# Reading an antibody interface with a DUF3347 protein

The target is a DUF3347 domain-containing protein from Flavihumibacter, and the sequence used may represent just one domain of it. Its binding site combines a helical surface, neighbouring strands and a loop carrying methionine and lysine side chains.

Target sequence: MAGFSILSVQAQENRNQVLSAYYQLKDALVQGDVKKVAAQAAGFIKEVKQSDLKEINPFKDALLKNAAGMEAGADINGQRKEFAVLSTTMLAFARAAKLDQQAIYVDYCPMKKTYWLSAEKAIKNPYYGATMLSCGSITDTLQ

The binder was an antibody Fv with heavy and light variable domains.

Starting sequences: VH: QVQLVQSGAEVKKPGASVKVSCETSGYTFTKYTISWVRQAPGHGLEWMGWIYPGDGDTNYAQKLQGRVTMTTDTSTSTAYMELRSLRSDDTAVYYCARDGYGRPDLVYWGQGTLVTVSS VL: DIQMTQSPSSVSASVGDRVTITCRASQGIFKFLAWFQHKPGKAPKLLIYAASKLQSGVPSRFSGSGSGTDFTLTISSLQPEDFATYYCQQQFTSTLTFGQGTRLEIK

Computed backbone of the complex, before any changes:
């Protein structure tokens, strides 16, 4: 729990816990840890269900479906396939809800022909993890 | 220079299978996906699917699920597309294509392979 | 899958004309759209990527615009070699669907 000092910075930075949970889920995929991915997917599901943003409503069912697939996933490859779809939905949600008060990098994996979102310019590919950690490129930036 | 050279024209009967090859050169085969696209006479371009030779992962058009298989042979830098249970409306020119620089853009194309399905 | 609908299905035009072709996606695809030119007996040729960026070697009379669901290809001054069929392709999801095509014919 981030304590008092984060709240005193106008509460703007605390507002999007779905995006924060998405980044934690992405980082678990970079690590390639099936159990950690399942745990982070459960956390993401919680944040989606708790979100008060009306802009999530068109995306909520899709986000929950793919995250449930990741939570229940038996292996990393199945979890990564669900994450690819989740990421395209997250991009649409991030745009609609204007979550880009801090930069959101739209990264592309040419091997899987799919995207992910990152808070950082550094490429850490969640579809390959250590096998090809730095493979990919930034194709767009929301800010 | 990137080249994609496809196998020659084929004539098949309904119910048969066809396997079209796409031999690549001028780049590292395992770094880029190969997409397959077809065009039936009087129709537009139809994306069929892609394969990533680096790990063999595939993605197929839903219309073709169950009838198409894409494979690769990394020792010969060749991609293959097999279409089974052929029907007359599978008559088409079949193309392989490779992604461009770090994007899904289909920059490099094979010359096309005519597959004719007739009784 | 994302459906891509092009308009018009065909257009008749003269050399020197300005031609505009449109493409509509069934859902938002941001800027992830490409345009291709296809002539009988030849492989398709990439013209425009990322909605508006000109592929290397493509004449500057070709331009693309749009984002979201609505996209446009424009040929500013039609040349004899531009008579072909033009296709848009969405590239936002890994199922890379094409539009149905627009045939550009000499008047």
């Amino acid at each position: 729990m981030a304590g008092f000092s984060i709240l005193s910075v106008q509460a703007q930075e605390n507002r999007n816990q779905v995006l924060s949970a998405y980044y934690q889920l992405k980082d678990a995929l970079v690590q390639g840890d099936v159990k950690k991915v399942a745990a982070q997917a459960a956390g993401f599901i919680k944040e989606v269900k708790q979100s008060d943003l009306k802009e999530i409503n068109p995306f909520k069912d899709a986000l929950l479906k793919n995250a449930a697939g990741m939570e229940a996933g038996a292996d990393i490859n199945g979890q990564r396939k669900e994450f690819a779809v989740l990421s395209t939905t997250m991009l649409a949600f991030a745009r609609a809800a204007k979550l880009d008060q801090q930069a959101i990098y739209v990264d592309y994996c040419p091997m899987k022909k799919t995207y992910w979102l990152s808070a950082e310019k550094a490429i850490k590919n969640p579809y390959y993890g250590a096998t090809m950690l730095s493979c990919g490129s930034i194709t767009d930036t929301l800010q | 220079q990137v080249q994609l050279v496809q196998s020659g024209a084929e004539v098949k009967k309904p119910g048969a299978s066809v396997k079209v090859s796409c031999e690549t050169s001028g780049y590292t085969f395992t770094k880029y996906t190969i997409s397959w696209v077809r065009q039936a006479p009087g129709h537009g371009l139809e994306w069929m699917g892609w394969i990533y030779p680096g790990d063999g992962d595939t993605n197929y058009a839903q219309k073709l699920q169950g009838r198409v298989t894409m494979t690769t042979d990394t020792s010969t830098s060749t991609a293959y597309m097999e279409l089974r249970s052929l029907r007359s409306d599978d008559t088409a020119v079949y193309y392989c294509a490779r992604d461009g620089y770090g994007r899904p853009d289909l920059v490099y194309w094979g010359q096309g392979t005519l597959v004719t399905v007739s009784s | 899958d994302i459906q891509m609908t092009q308009s018009p299905s065909s257009v008749s035009a003269s050399v020197g004309d300005r031609v505009t072709i449109t493409c509509r996606a069934s859902q938002g695809i941001f800027k992830f759209l490409a345009w291709f030119q296809h002539k009988p007996g030849k492989a398709p040729k990439l013209l425009i990527y990322a909605a508006s960026k000109l592929q290397s070697g493509v004449p500057s009379r070709f331009s693309g615009s749009g984002s979201g669901t609505d996209f446009t290809l424009t040929i500013s001054s039609l040349q004899p070699e531009d008579f072909a069929t033009y296709y848009c392709q969405q590239q936002f999801t890994s199922t890379l669907t094409f539009g149905q095509g627009t045939r550009l014919e000499i008047k």

Numbering runs sequentially along each chain and follows no antibody scheme. All structures and binding changes here were computed, and none was measured in the lab. Each mutant was made from, and compared with, the best design up to that point, called the reference.

At the start, the heavy chain gathered around target Met111, Lys112 and Lys113. Heavy Asp55 and Asp57 formed salt bridges with Lys112, and heavy Asp99 formed one with Lys113. The light chain covered target Thr88, Leu91, Ala92 and Arg95 on the helical surface, along with the strand residues Tyr115, Thr139 and Asp140.

## The first CDRs and heavy CDR3

The first mutant had valine in place of heavy Thr33 and tyrosine in place of light Phe32. The threonine had packed against target Met111 and Lys113 and hydrogen bonded to the lysine, while the phenylalanine had rested on target Tyr115. Together the replacements were predicted to stabilize the complex, and this became the reference.

Valine, similar in shape to threonine, kept the packing but gave up the hydrogen bond. Tyrosine stayed on Tyr115 and also reached target Thr139, packing against it and hydrogen bonding to it. The added hydroxyl is a plausible source of the gain, but neither replacement was tested alone.

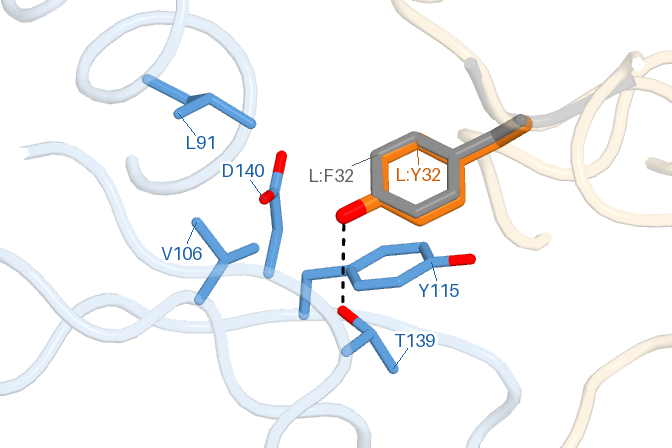
Tyrosine (orange) in place of light Phe32 (gray), with target residues in blue, including Tyr115, Thr139 and Asp140. The close-ups each come from a single predicted structure, whose polar contacts are dashed; only those that persist from model to model count as bonds in the text.

Next came alanine in place of heavy Gly100, a CDR3 residue with no consistent target contact. Predicted binding improved, and the alanine was carried forward. It made no consistent contact either, so the contacts do not explain the gain. Alanine permits fewer backbone conformations than glycine and may have helped hold the loop in shape.

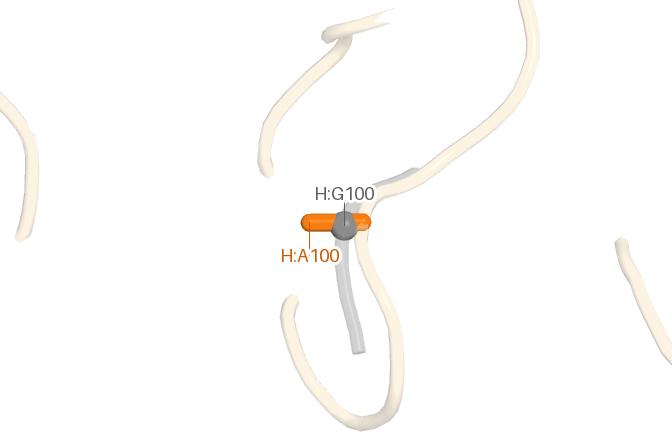
Alanine in place of heavy Gly100, with no target residue close enough to be drawn.

## Light-chain aromatics around target Tyr115

Asparagine was tried in place of light Phe92, whose ring lay against target Thr88, Leu91 and Tyr115. This mutant scored below the reference and was dropped. Asparagine only grazed Thr88 and Tyr115, and light Tyr32 also stopped packing on target Thr139. A small polar amide was probably a poor cover for this largely nonpolar patch.

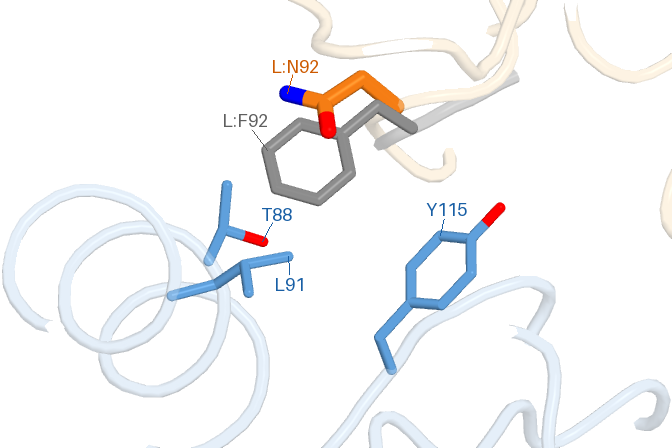
Asparagine in place of light Phe92, beside target Thr88, Leu91 and Tyr115.

Another mutant put arginine in place of light Tyr32, which packed on target Tyr115 and Thr139 and hydrogen bonded to the latter. Predicted binding was sharply reduced, so tyrosine stayed.

Arginine hydrogen bonded to both target residues and still packed on Tyr115, but hydrogen bonds disappeared elsewhere: from the heavy Gly102 backbone to target Ser137, from the heavy Pro104 backbone to target Lys113, and from light Lys31 to the backbone of target Thr139. The flexible, charged side chain seems to have disturbed the fit of both chains, outweighing what it offered locally.

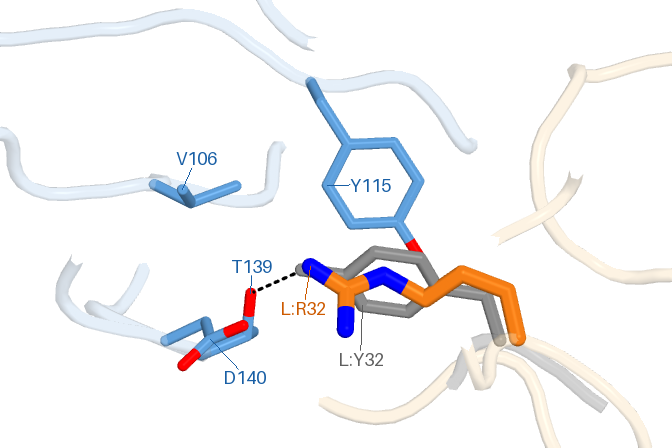
Arginine in place of light Tyr32, near target Val106, Tyr115, Thr139 and Asp140.

## The CDR3 loops of both chains

Leucine was then put in place of heavy Gly102, which met the target through a backbone hydrogen bond to Ser137. The mutant scored above the reference and took over that role. Leucine preserved the bond and added packing against target Gly136 and Ser137, although light Ser94 eased away from target Lys113. Such small target residues leave surface open, and the leucine probably helped by covering it.

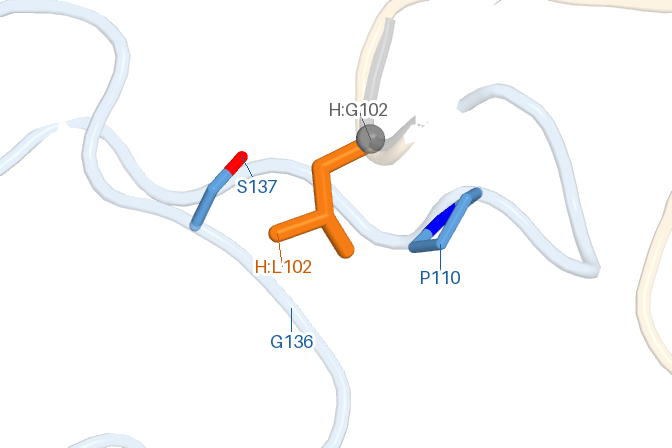
Leucine in place of heavy Gly102, next to target Pro110, Gly136 and Ser137.

Light Phe92, still against target Thr88, Leu91 and Tyr115, was revisited with leucine in its place. Predicted binding was essentially unchanged, and phenylalanine was retained. Leucine packed on Thr88 and Tyr115 without reaching Leu91, while light Ser94 regained its contact with target Lys113. Taken with the asparagine result, this suggests that nonpolar bulk mattered more here than an aromatic ring.

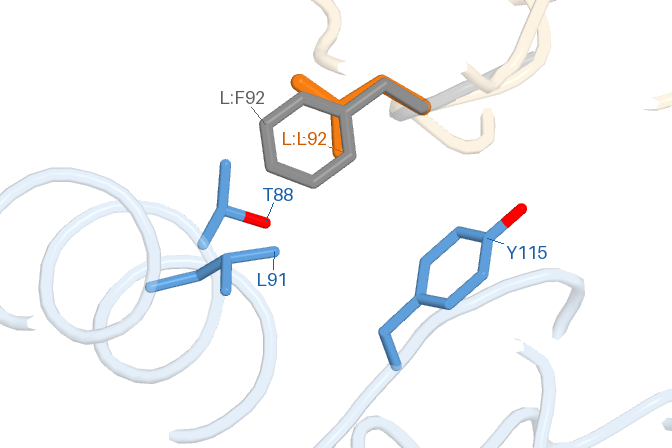
Leucine in place of light Phe92, facing target Thr88, Leu91 and Tyr115.

The following mutant had asparagine in place of light Ser94, which only brushed target Lys112 and Lys113. It scored level with the reference, so serine remained. Asparagine did pack against Lys113, but that extra contact apparently added little to a lysine already well surrounded.

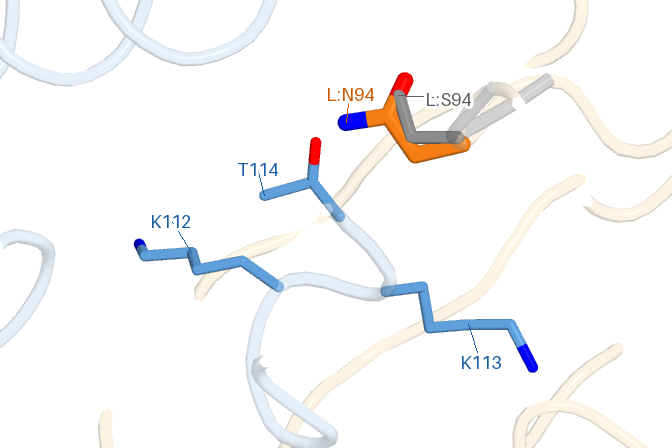
Asparagine in place of light Ser94, near target Lys112, Lys113 and Thr114.

Threonine went in place of heavy Leu106, a residue in only marginal contact with target Lys113. The replacement was predicted to destabilize the complex severely and was discarded. No reliable binding pose emerged, so there were no new contacts to interpret. Leucine may support the CDR3 loop or the junction between the heavy and light chains, a job that a shorter, polar residue could fail to do.

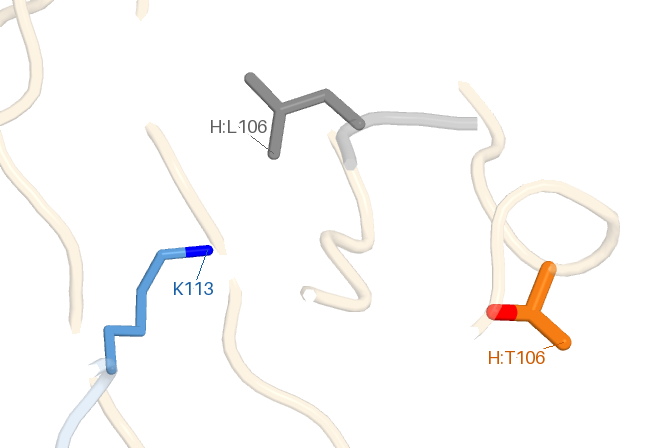
Threonine in place of heavy Leu106, overlaid on the reference pose near target Lys113.

## Light CDR1 at the helical surface

A double mutant had arginine in place of light Phe30 and histidine in place of light Tyr32. Phe30 had packed against target Leu91, Ala92 and Arg95, and Tyr32 had linked target Tyr115 and Thr139. The pair scored far below the reference, and neither was kept.

This Fv could not be placed on the target with confidence. Arginine would bring a positive charge close to Arg95, and histidine might be too short to bond with Thr139, but their separate effects are unknown.

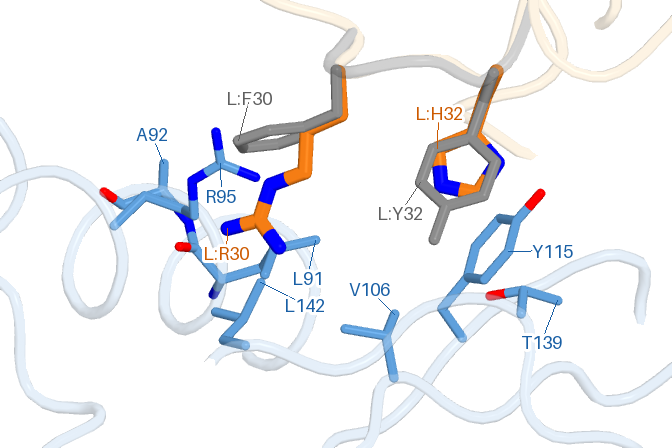
Arginine and histidine in place of light Phe30 and Tyr32, overlaid on the reference pose near target Leu91, Ala92, Arg95, Tyr115 and Thr139.

## Around the target's lysine pair

Arginine was tried in place of heavy Pro104, which packed on target Tyr108 and hydrogen bonded through its backbone to target Lys113. Predicted binding fell steeply, and proline was kept. The modelled pose was too uncertain to read. Losing proline's rigidity and adding a long, positive side chain near the lysines could both have contributed.

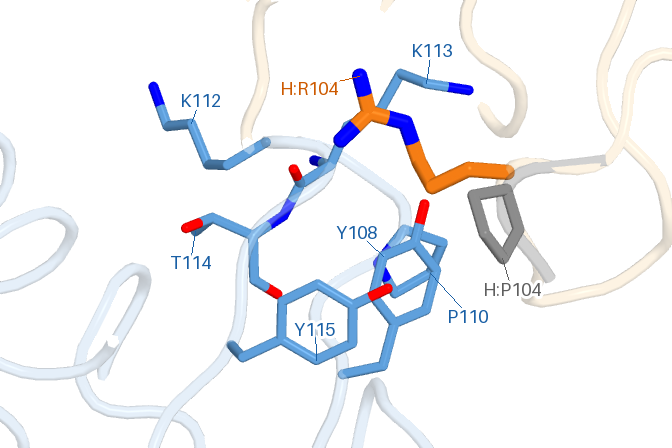
Arginine in place of heavy Pro104, overlaid on the reference pose among target Tyr108, Pro110, Lys112, Lys113 and Tyr115.

With valine in place of light Leu96, another residue packing on target Lys113, predicted binding stayed about the same. The reference was left as it was. The shorter valine hardly reached the lysine, while light Ser94 moved into contact with it, perhaps making up the difference.

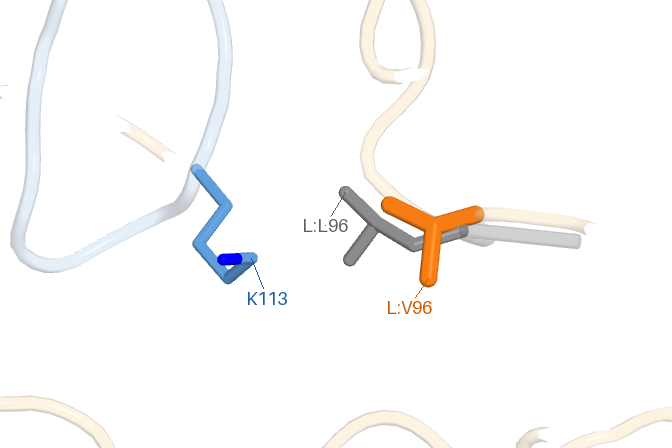
Valine in place of light Leu96, beside target Lys113.

Proline in place of heavy Asp57 was combined with methionine in place of light Phe30. The aspartate had formed a salt bridge with target Lys112, and the phenylalanine had covered target Leu91, Ala92 and Arg95. This combination was predicted to destabilize the complex greatly and went no further.

Proline merely packed on Lys112, and methionine retained Leu91 and Arg95 but lost Ala92. Heavy Asp55 also lost its salt bridge to Lys112 and its hydrogen bond to target Tyr128, and heavy Tyr52 left target Met132. That pattern suggests a disrupted heavy CDR2, though the methionine may share responsibility.

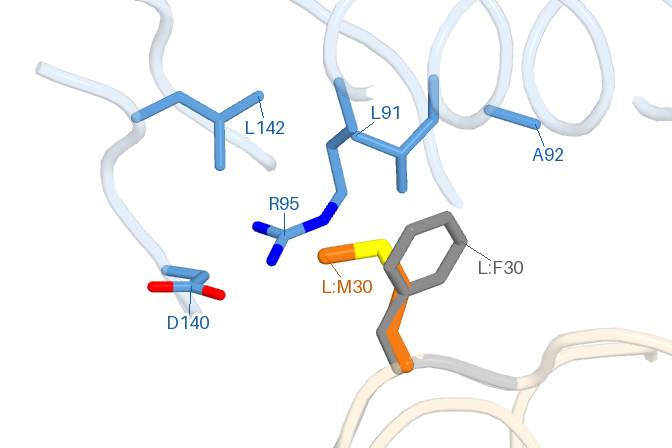
Methionine in place of light Phe30, one of this mutant's two replacements, near target Leu91, Ala92 and Arg95.

## Heavy CDR3 and CDR1

Isoleucine in place of heavy Leu102 came together with leucine in place of heavy Arg103. Leu102 had packed on target Gly136 and Ser137, with a backbone hydrogen bond to the serine, whereas Arg103 had scarcely touched target Tyr108. The mutant scored well below the reference and was set aside.

Isoleucine kept the backbone bond but lost the packing, and heavy Pro104 lost its bond to target Lys113. New contacts did not compensate: heavy Leu103 reached target Thr139, heavy Tyr101 met target Pro110, and light Ser94 packed on Lys113. The loop probably shifted, though which replacement moved it was not established.

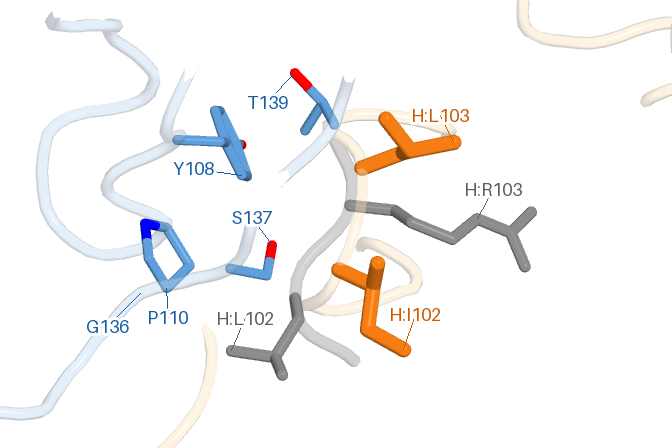
Isoleucine and leucine in place of heavy Leu102 and Arg103, near target Tyr108, Pro110, Gly136, Ser137 and Thr139.

Tryptophan was put in place of heavy Val33, which sat against target Met111 and Lys113. A large reduction in predicted binding followed, and valine remained. No dependable pose was found. Threonine and valine had both fitted here, so the indole was probably too large for the space.

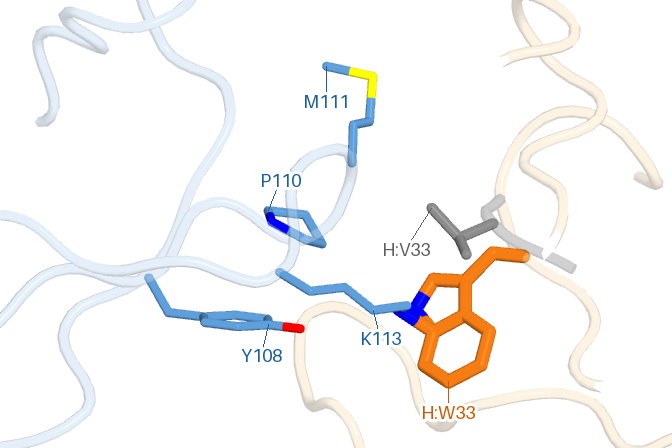
Tryptophan in place of heavy Val33, near target Tyr108, Pro110, Met111 and Lys113.

Tryptophan was also tried in place of heavy Ser35, which lay at the fringe of target Lys113. This mutant scored far below the reference and was not adopted. The tryptophan and light Ser94 both packed on the lysine, but the heavy Pro104 backbone lost its hydrogen bond to it. The added bulk may have crowded the lysine out of its preferred position.

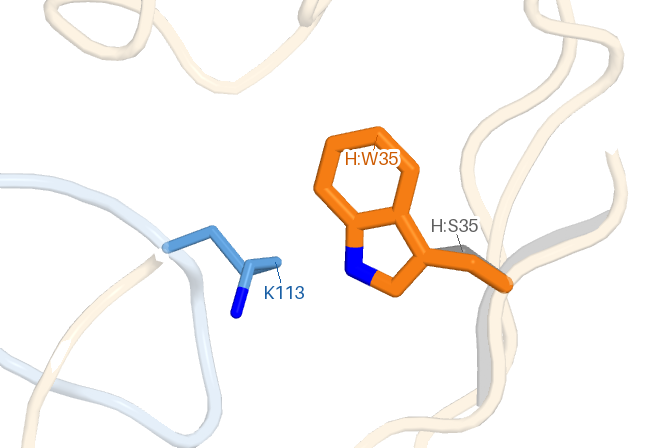
Tryptophan in place of heavy Ser35, beside target Lys113.

## The assembled interface

The best design carried heavy Val33, Ala100 and Leu102 together with light Tyr32. Its predicted binding was much improved over the start, and its interface was modelled with confidence.

Final sequences: VH: QVQLVQSGAEVKKPGASVKVSCETSGYTFTKYVISWVRQAPGHGLEWMGWIYPGDGDTNYAQKLQGRVTMTTDTSTSTAYMELRSLRSDDTAVYYCARDAYLRPDLVYWGQGTLVTVSS VL: DIQMTQSPSSVSASVGDRVTITCRASQGIFKYLAWFQHKPGKAPKLLIYAASKLQSGVPSRFSGSGSGTDFTLTISSLQPEDFATYYCQQQFTSTLTFGQGTRLEIK

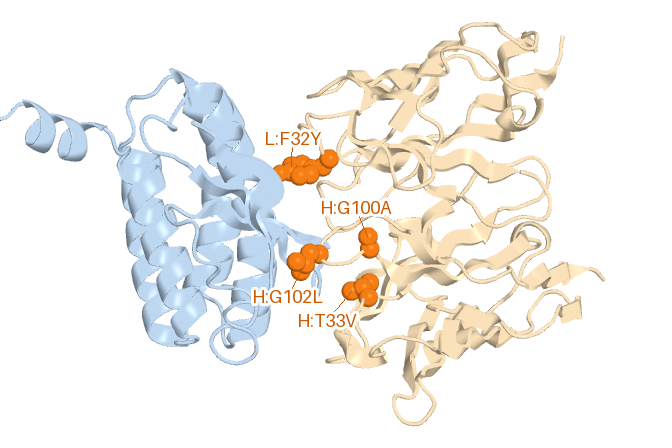
The final complex, with the target in pale blue, the binder in pale orange and side chains that differ from the start as orange spheres.

Around target Met111, Lys112 and Lys113, the predictions favor acidic partners and snug packing. Heavy Asp55, Asp57 and Asp99 supplied the charges, with heavy Trp50 and Tyr52 packing alongside, although of these only Asp57 was varied, and never alone. Heavy positions 33 and 35 appear to need small side chains.

In heavy CDR3, they favor alanine at 100, leucine at 102 over target Gly136 and Ser137, proline at 104 and leucine at 106. On the light chain, they favor tyrosine at 32 between target Tyr115 and Thr139, a sizeable nonpolar residue at 92, and retaining Phe30 on the helix. Light positions 94 and 96 tolerated modest changes.

The predictions argue against arginine at light 32 or heavy 104, tryptophan at heavy 33 or 35, and the small polar residues tried at light 92 and heavy 106. They also disfavor gaining local contacts at the expense of the backbone hydrogen bonds between heavy CDR3 and target Lys113 and Ser137.